The target was a bacterial protein containing a putative restriction endonuclease domain, and the binder was a nanobody. The site was a largely hydrophobic surface of strands, loops and helices, with backbone available for hydrogen bonding.

Target: MAYFDVAPDLVVEVLSPDDRAVDLNQKLREYFEIGVHLVWVADPEARVVSAYRSLTDIREFDASATLPGDDVLPGFEVAVGSLFEE

Starting nanobody: QVQLVESGGGLAQAGGSLRLSCAASGRTLGILLMAWFRQPPGKEREFVAAGIWLSDTTYYADSVKGRFTISRDNAKNTVYLQMNSLKPEDTAVYYCAASNAFGYSNPRYYGYWGQGTQVTVSS

Computed backbone of the complex, before any changes:
Amino acid sequence: MAYFDVAPDLVVEVLSPDDRAVDLNQKLREYFEIGVHLVWVADPEARVVSAYRSLTDIREFDASATLPGDDVLPGFEVAVGSLFEE
Amino acid sequence: QVQLVESGGGLAQAGGSLRLSCAASGRTLGILLMAWFRQPPGKEREFVAAGIWLSDTTYYADSVKGRFTISRDNAKNTVYLQMNSLKPEDTAVYYCAASNAFGYSNPRYYGYWGQGTQVTVSS
């Protein structure tokens, strides 16, 4: 903790075929414990982004949706489908 | 996994300019921030500038504000650092870095780093 200037407000995680649900849940718990406000979890196979504000406050954005930055990144928006078309 | 390659370093006179480039290749999904750090001789790596990958939002260290500009070319997956009004104290190895977290000045949040490019500013 001594090396942080600012705790991260937002973290992005990208799922891979090797990821286990229990490992993701542990990462999410740790992020929220240190004060992260928002975690985006991108699933390239399902082509969705899940936005976690807590372990129980989750919104899912499919490829037809726009992912907002909310109060963490004011004015930020990105088309979810565009994240997976490379 | 993303790879970062810096270029554009070299020798400049005080008051001169250089432009650094950082080409990103590989999978950029999940990258939130791109940044420049520098390591002066005998000193620790320090923050220079950062930008949110898909936004116009930028951040600068106080020592470079007004002199350096970070920018990007999304078509080339390349981030630039325009360095104007160079000073001898800008002499350092400059590193490009990428992060999945929003903590722009903290090098511990950056998981991807380039090899570095030397900038030397003589008086």

All structures and effects were computed, and none was measured at the bench. Numbering is sequential along each chain.

Initially, the nanobody's Asn100 and Phe102 in CDR3 paired backbone to backbone with target Val12 and Leu10, while leucines from CDR1 and CDR2 rested on hydrophobic side chains. Each variant was built on the baseline, the best design so far.

## Variant 1: L29N/R108K

Leu29 lay against target Val14, Pro44, Leu83 and Phe84, and Arg108 against target Phe4. The predicted effect was about neutral, and the baseline stayed. No reliable pose emerged, so this did not show that asparagine suited the hydrophobic patch.

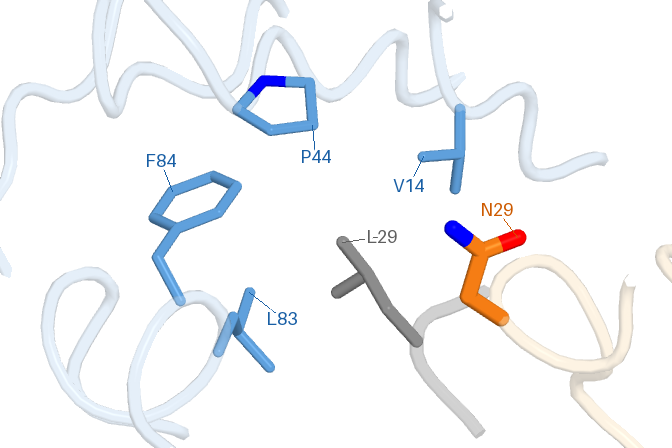
L29N, with the old side chain gray, the new one orange, and target Val14, Pro44, Leu83 and Phe84 blue. Throughout, dashed lines are the polar contacts of just the one model drawn; the text goes by what most predictions agree on, which may be fewer bonds.

## Variant 2: F102N/Y109W

Phe102 touched target Leu10 and Leu73, and Tyr109 touched target Phe4 and Pro8. The pair was predicted to boost binding and became the baseline. Asn102 kept the backbone pairing and added hydrogen bonds to the backbone of target Asp9 and Leu10. Trp109 met target Pro8 and Ile34, while Ala101 gained target Val11. Either the amide's bonds or the indole's broader surface could have helped.

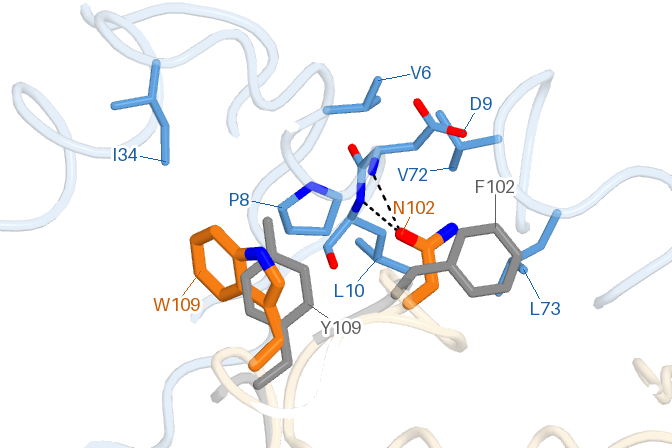
F102N/Y109W with target Pro8, Asp9, Leu10, Ile34 and Leu73.

## Variant 3: L29F/W109I

Leu29 sat on target Val14, Leu83 and Phe84, and Trp109 on target Pro8 and Ile34. The modelled interface deteriorated sharply, leaving no dependable pose. Phenylalanine may have crowded its patch, or isoleucine lacked the indole's reach.

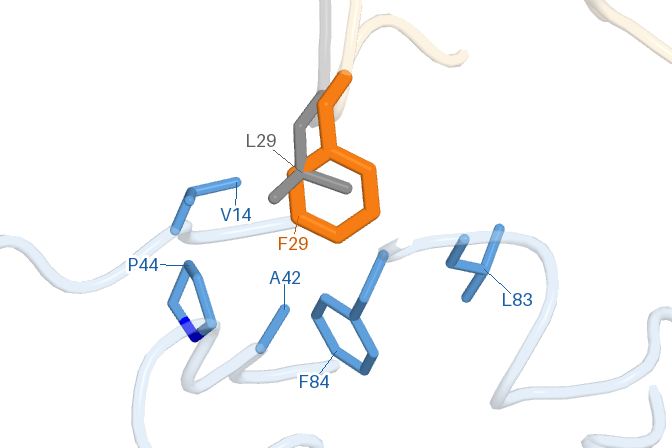
L29F among target Val14, Pro44, Leu83 and Phe84.

## Variant 4: L32A/I52L/L54N/R108G

Leu32 contacted target Leu10 and Val12, Ile52 target Leu73, and Leu54 target Phe76; Arg108 formed a salt bridge with target Asp5. The predicted effect was strongly negative, and the nanobody could not be placed with confidence. Lost hydrophobic packing was a plausible cause, though no mutation was isolated.

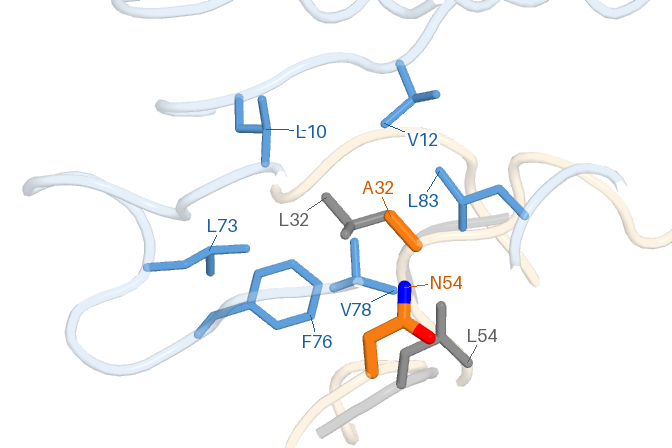
L54N and L32A overlaid on the baseline pose, with target Leu10, Val12 and Phe76.

## Variant 5: I52V/L54Y/N102Y/W109Y

Ile52 and Leu54 touched target Leu73 and Phe76 respectively, Asn102 bonded to target Asp9 and Leu10, and Trp109 covered target Pro8 and Ile34. The modelled interface deteriorated. Val52 and Tyr54 both met target Phe76, and Tyr102 retained backbone pairing, but the amide's bonds were gone. Tyr109 missed target Ile34, and Ala101 lost target Val11. Undoing the gains of variant 2 probably contributed.

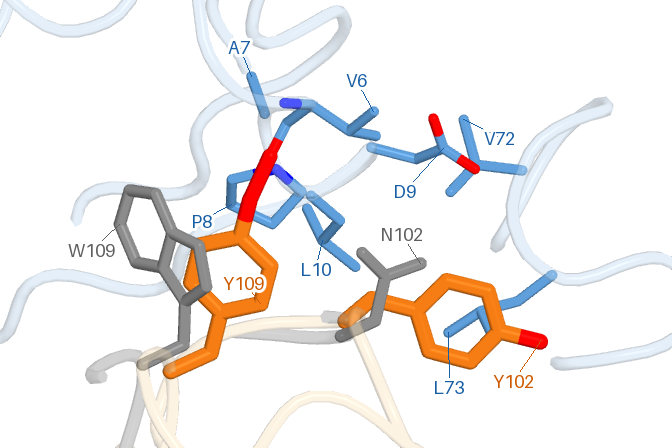
N102Y and W109Y with target Val6, Pro8, Asp9, Leu10 and Leu73.

## Variant 6: L54H/G103D

Leu54 leaned on target Phe76, and Gly103 grazed target Pro8. These mutations were predicted to diminish binding greatly, and the pose was uncertain. Histidine may have been too polar for its partner, or aspartate unwelcome near target Asp9.

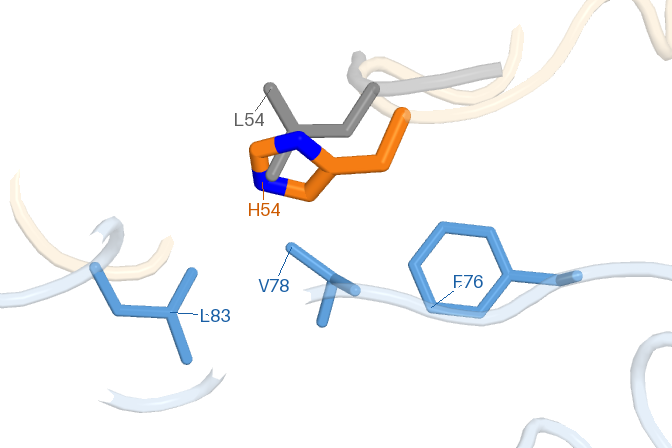
L54H overlaid on the baseline pose, near target Phe76, Val78 and Leu83.

## Variant 7: L29F/L32P

Leu29 covered target Val14, Leu83 and Phe84, and Leu32 target Leu10 and Val12. A large negative effect was predicted, without a trustworthy pose. Proline could have distorted CDR1, although both variants carrying Phe29 had now fared badly.

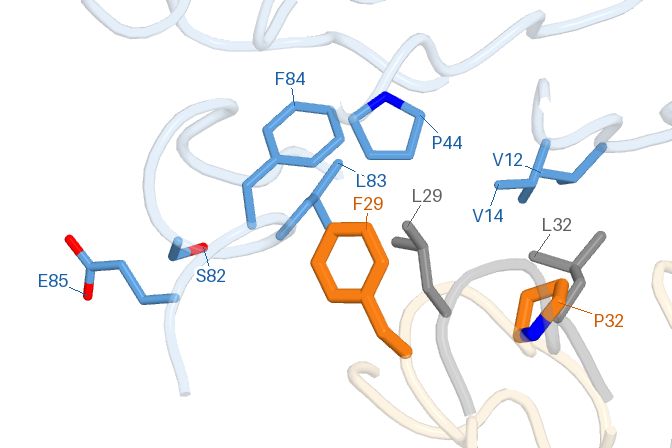
L29F/L32P overlaid on the baseline pose, with target Val12, Val14, Leu83 and Phe84.

## Variant 8: I52V/S55G/P107E/R108Q

Ile52 touched target Leu73, Ser55 brushed target Phe76, Pro107 had no steady partner, and Arg108 paired with target Asp5. The modelled interface improved greatly, and all four mutations entered the baseline.

Val52 shifted onto target Phe76, which Gly55 only skimmed. Glu107 made no lasting contact, and Gln108 grazed target Val6, so the salt bridge appeared dispensable. Asn102 gained a bond to the backbone of target Val72, and Trp109 reached target Tyr31. Smaller CDR2 residues may have let CDR3 settle better, but the credit could not be divided.

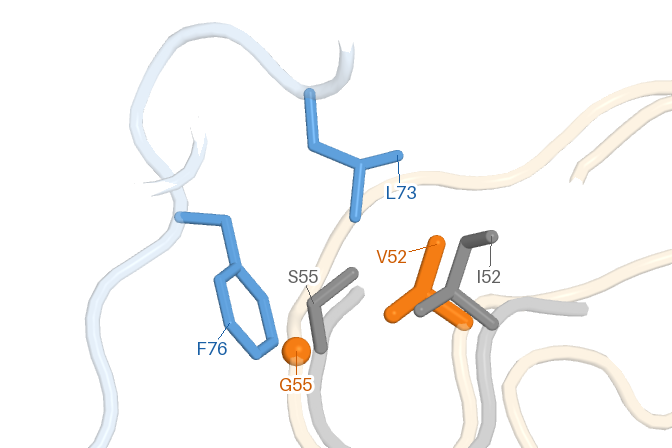
I52V and S55G beside target Leu73 and Phe76.

## Variant 9: L54F/G103K

Leu54 rested on target Phe76, with Gly103 just reaching target Pro8. The predicted effect was negative. Phe54 added target Leu83, and Lys103 lay against target Val6 and Pro8, so the contacts did not explain the decline.

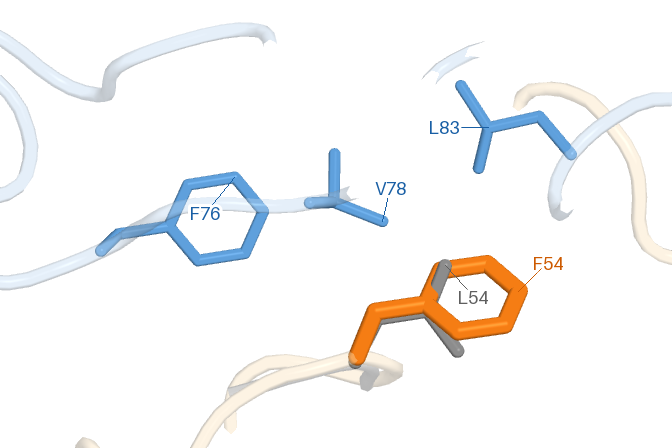
L54F with target Phe76, Val78 and Leu83.

## Variant 10: L32R/L54G

Leu32 met target Leu10 and Val12, and Leu54 met target Phe76. Replacing both was predicted to diminish binding severely, and no convincing pose remained. A charge facing hydrophobic side chains, the loss of a side chain at 54, or both were likely responsible.

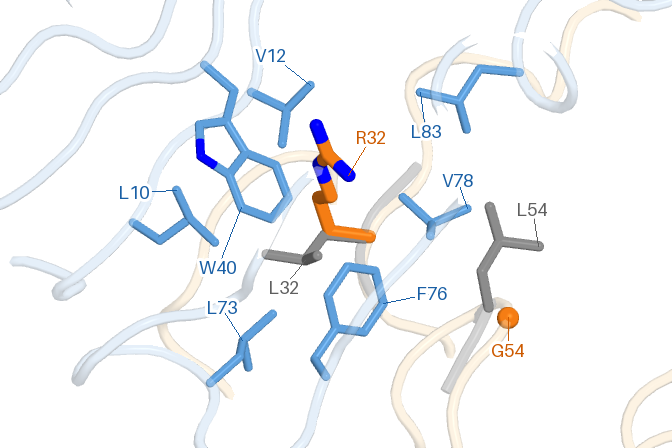
L32R/L54G overlaid on the baseline pose, with target Leu10, Val12, Trp40 and Phe76.

## Variant 11: A101V/W109L

Ala101 nestled against target Pro8 and Val11. Trp109 shared those partners, touched target Tyr31 and Ile34, and bonded to the backbone of target Val6. The modelled interface deteriorated badly, with no reliable placement. Valine may have been too bulky, while leucine offered less surface and no side-chain hydrogen bond donor.

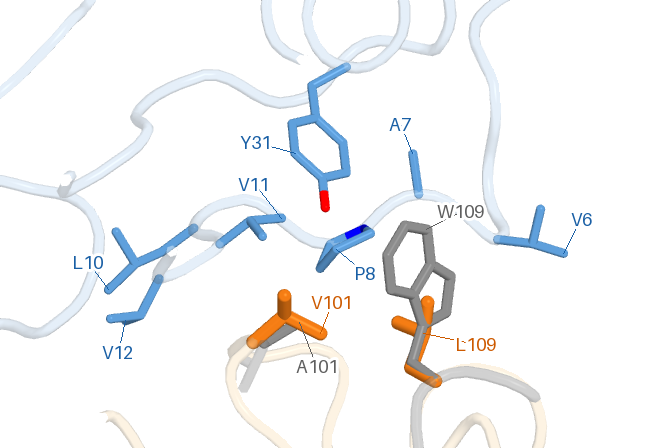
A101V/W109L overlaid on the baseline pose, with target Val6, Pro8, Val11 and Tyr31.

## Variant 12: G55N/N102G/G103E/W109F

Gly55 and Gly103 brushed target Phe76 and Pro8 respectively. Asn102 bonded to target Asp9, Leu10 and Val72, and Trp109 lay among target Pro8, Val11, Tyr31 and Ile34. The predicted effect was strongly negative and the pose unresolved. Removing both the amide and the indole probably weakened CDR3's hold, though the glycine replacements could also have mattered.

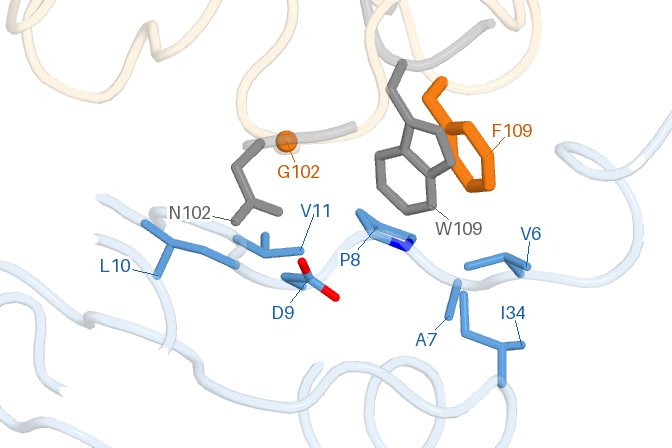
W109F and N102G with target Pro8, Asp9, Leu10, Val11 and Ile34.

## Variant 13: L29S/G55Y

Leu29 contacted target Val14, Leu83 and Phe84, while Gly55 skimmed target Phe76. The pair was predicted to diminish binding greatly, leaving the orientation in doubt. Serine may have cost hydrophobic packing, but polar Asn29 had appeared in a neutral variant on the starting design, so tyrosine's bulk was also suspect.

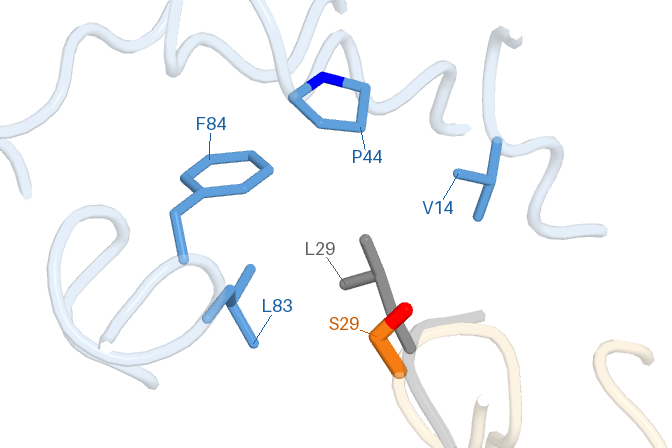
L29S overlaid on the baseline pose, among target Val14, Pro44, Leu83 and Phe84.

## Variant 14: S105G/Q108R

Ser105 had no consistent target contact, and Gln108 grazed target Val6. The predicted effect was positive, making this the baseline. Gly105 still lacked a partner, and Arg108 only brushed target Tyr3, without its former salt bridge.

Elsewhere, Asn102 and Tyr104 gained hydrogen bonds to target Asp9, and Val52 added target Leu73. The Asn102 side chain gave up the backbone of target Asp9 and Leu10, and Leu32 lost target Val12. The benefit seemed indirect, perhaps a rearrangement of CDR3.

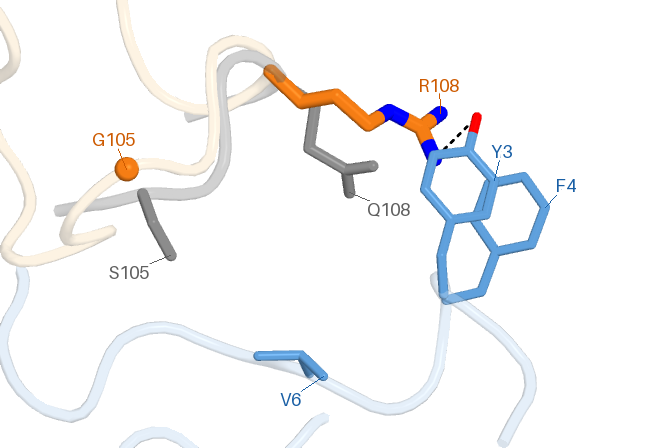
S105G/Q108R near target Tyr3, Phe4 and Val6.

## Variant 15: L54F/G103S

Leu54 again sat on target Phe76, and Gly103 lightly touched target Pro8. The modelled interface deteriorated sharply. Phe54 kept its partner and Ser103 bonded to the backbone of target Val6, but despite other gains, Val52 lost target Leu73 and Phe76, and Ala101 lost target Val11. Extra bulk at either position may have shifted the nanobody, which would also fit variant 9.

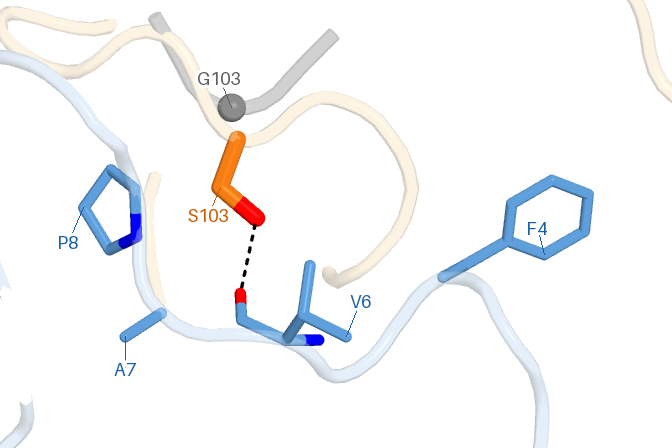
G103S with target Phe4, Val6, Ala7 and Pro8.

## Variant 16: A101Q/N106G

Ala101 lay against target Pro8 and Val11, and Asn106 just reached target Val6. These mutations were predicted to diminish binding greatly. Gln101 kept alanine's partners, and Gly106 brushed target Phe4 and Asp5. Asn102 regained bonds to the target backbone, but Tyr104 lost target Asp9. CDR3 may have been displaced, although the contacts hardly explained so large a decline.

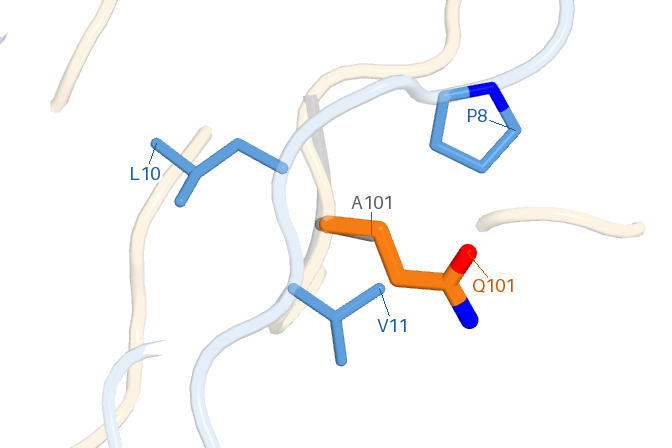
A101Q beside target Pro8, Leu10 and Val11.

## The resulting design

Variant 14 was the best overall, carrying I52V/S55G/F102N/S105G/P107E/Y109W, with Arg108 restored. Its interface was confidently modelled and greatly improved over the start.

Final nanobody: QVQLVESGGGLAQAGGSLRLSCAASGRTLGILLMAWFRQPPGKEREFVAAGVWLGDTTYYADSVKGRFTISRDNAKNTVYLQMNSLKPEDTAVYYCAASNANGYGNERWYGYWGQGTQVTVSS

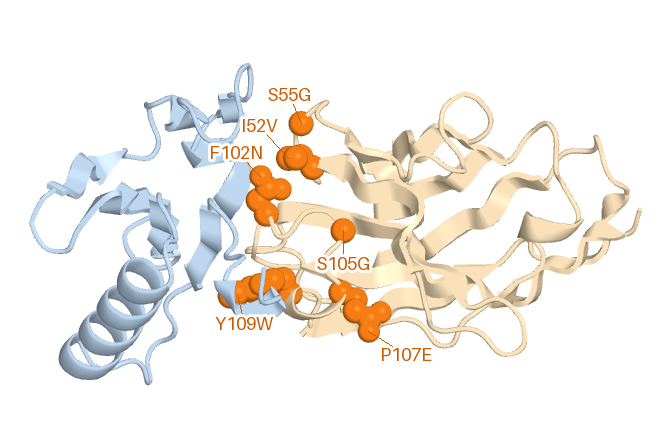
The final complex, with the target pale blue, the nanobody pale orange, and side chains differing from the start as orange spheres.

## What the target wanted

The predictions favored a CDR3 whose Asn100 and Asn102 paired with the backbone of target Val12 and Leu10. In the best design, Asn102 and Tyr104 offered hydrogen bonds to target Asp9, and the broad ring of Trp109 covered target Pro8 and Ile34. Small residues, Ala101 and Gly103, were preferred beside target Pro8.

Around this core, they favored moderately sized aliphatic side chains: Leu29 on target Val14, Leu83 and Phe84, Leu32 on target Leu10, and Val52 and Leu54 at the target's Leu73 and Phe76 patch. Glycines at binder positions 55 and 105 accompanied gains.

The predictions disfavored variants with phenylalanine at binder position 29, aromatic or polar residues at 54, enlargement at 101 or 103, or loss of Leu32, Asn102 or Trp109, even when new contacts appeared. Because mutations always came in groups, each single-position preference remained an inference.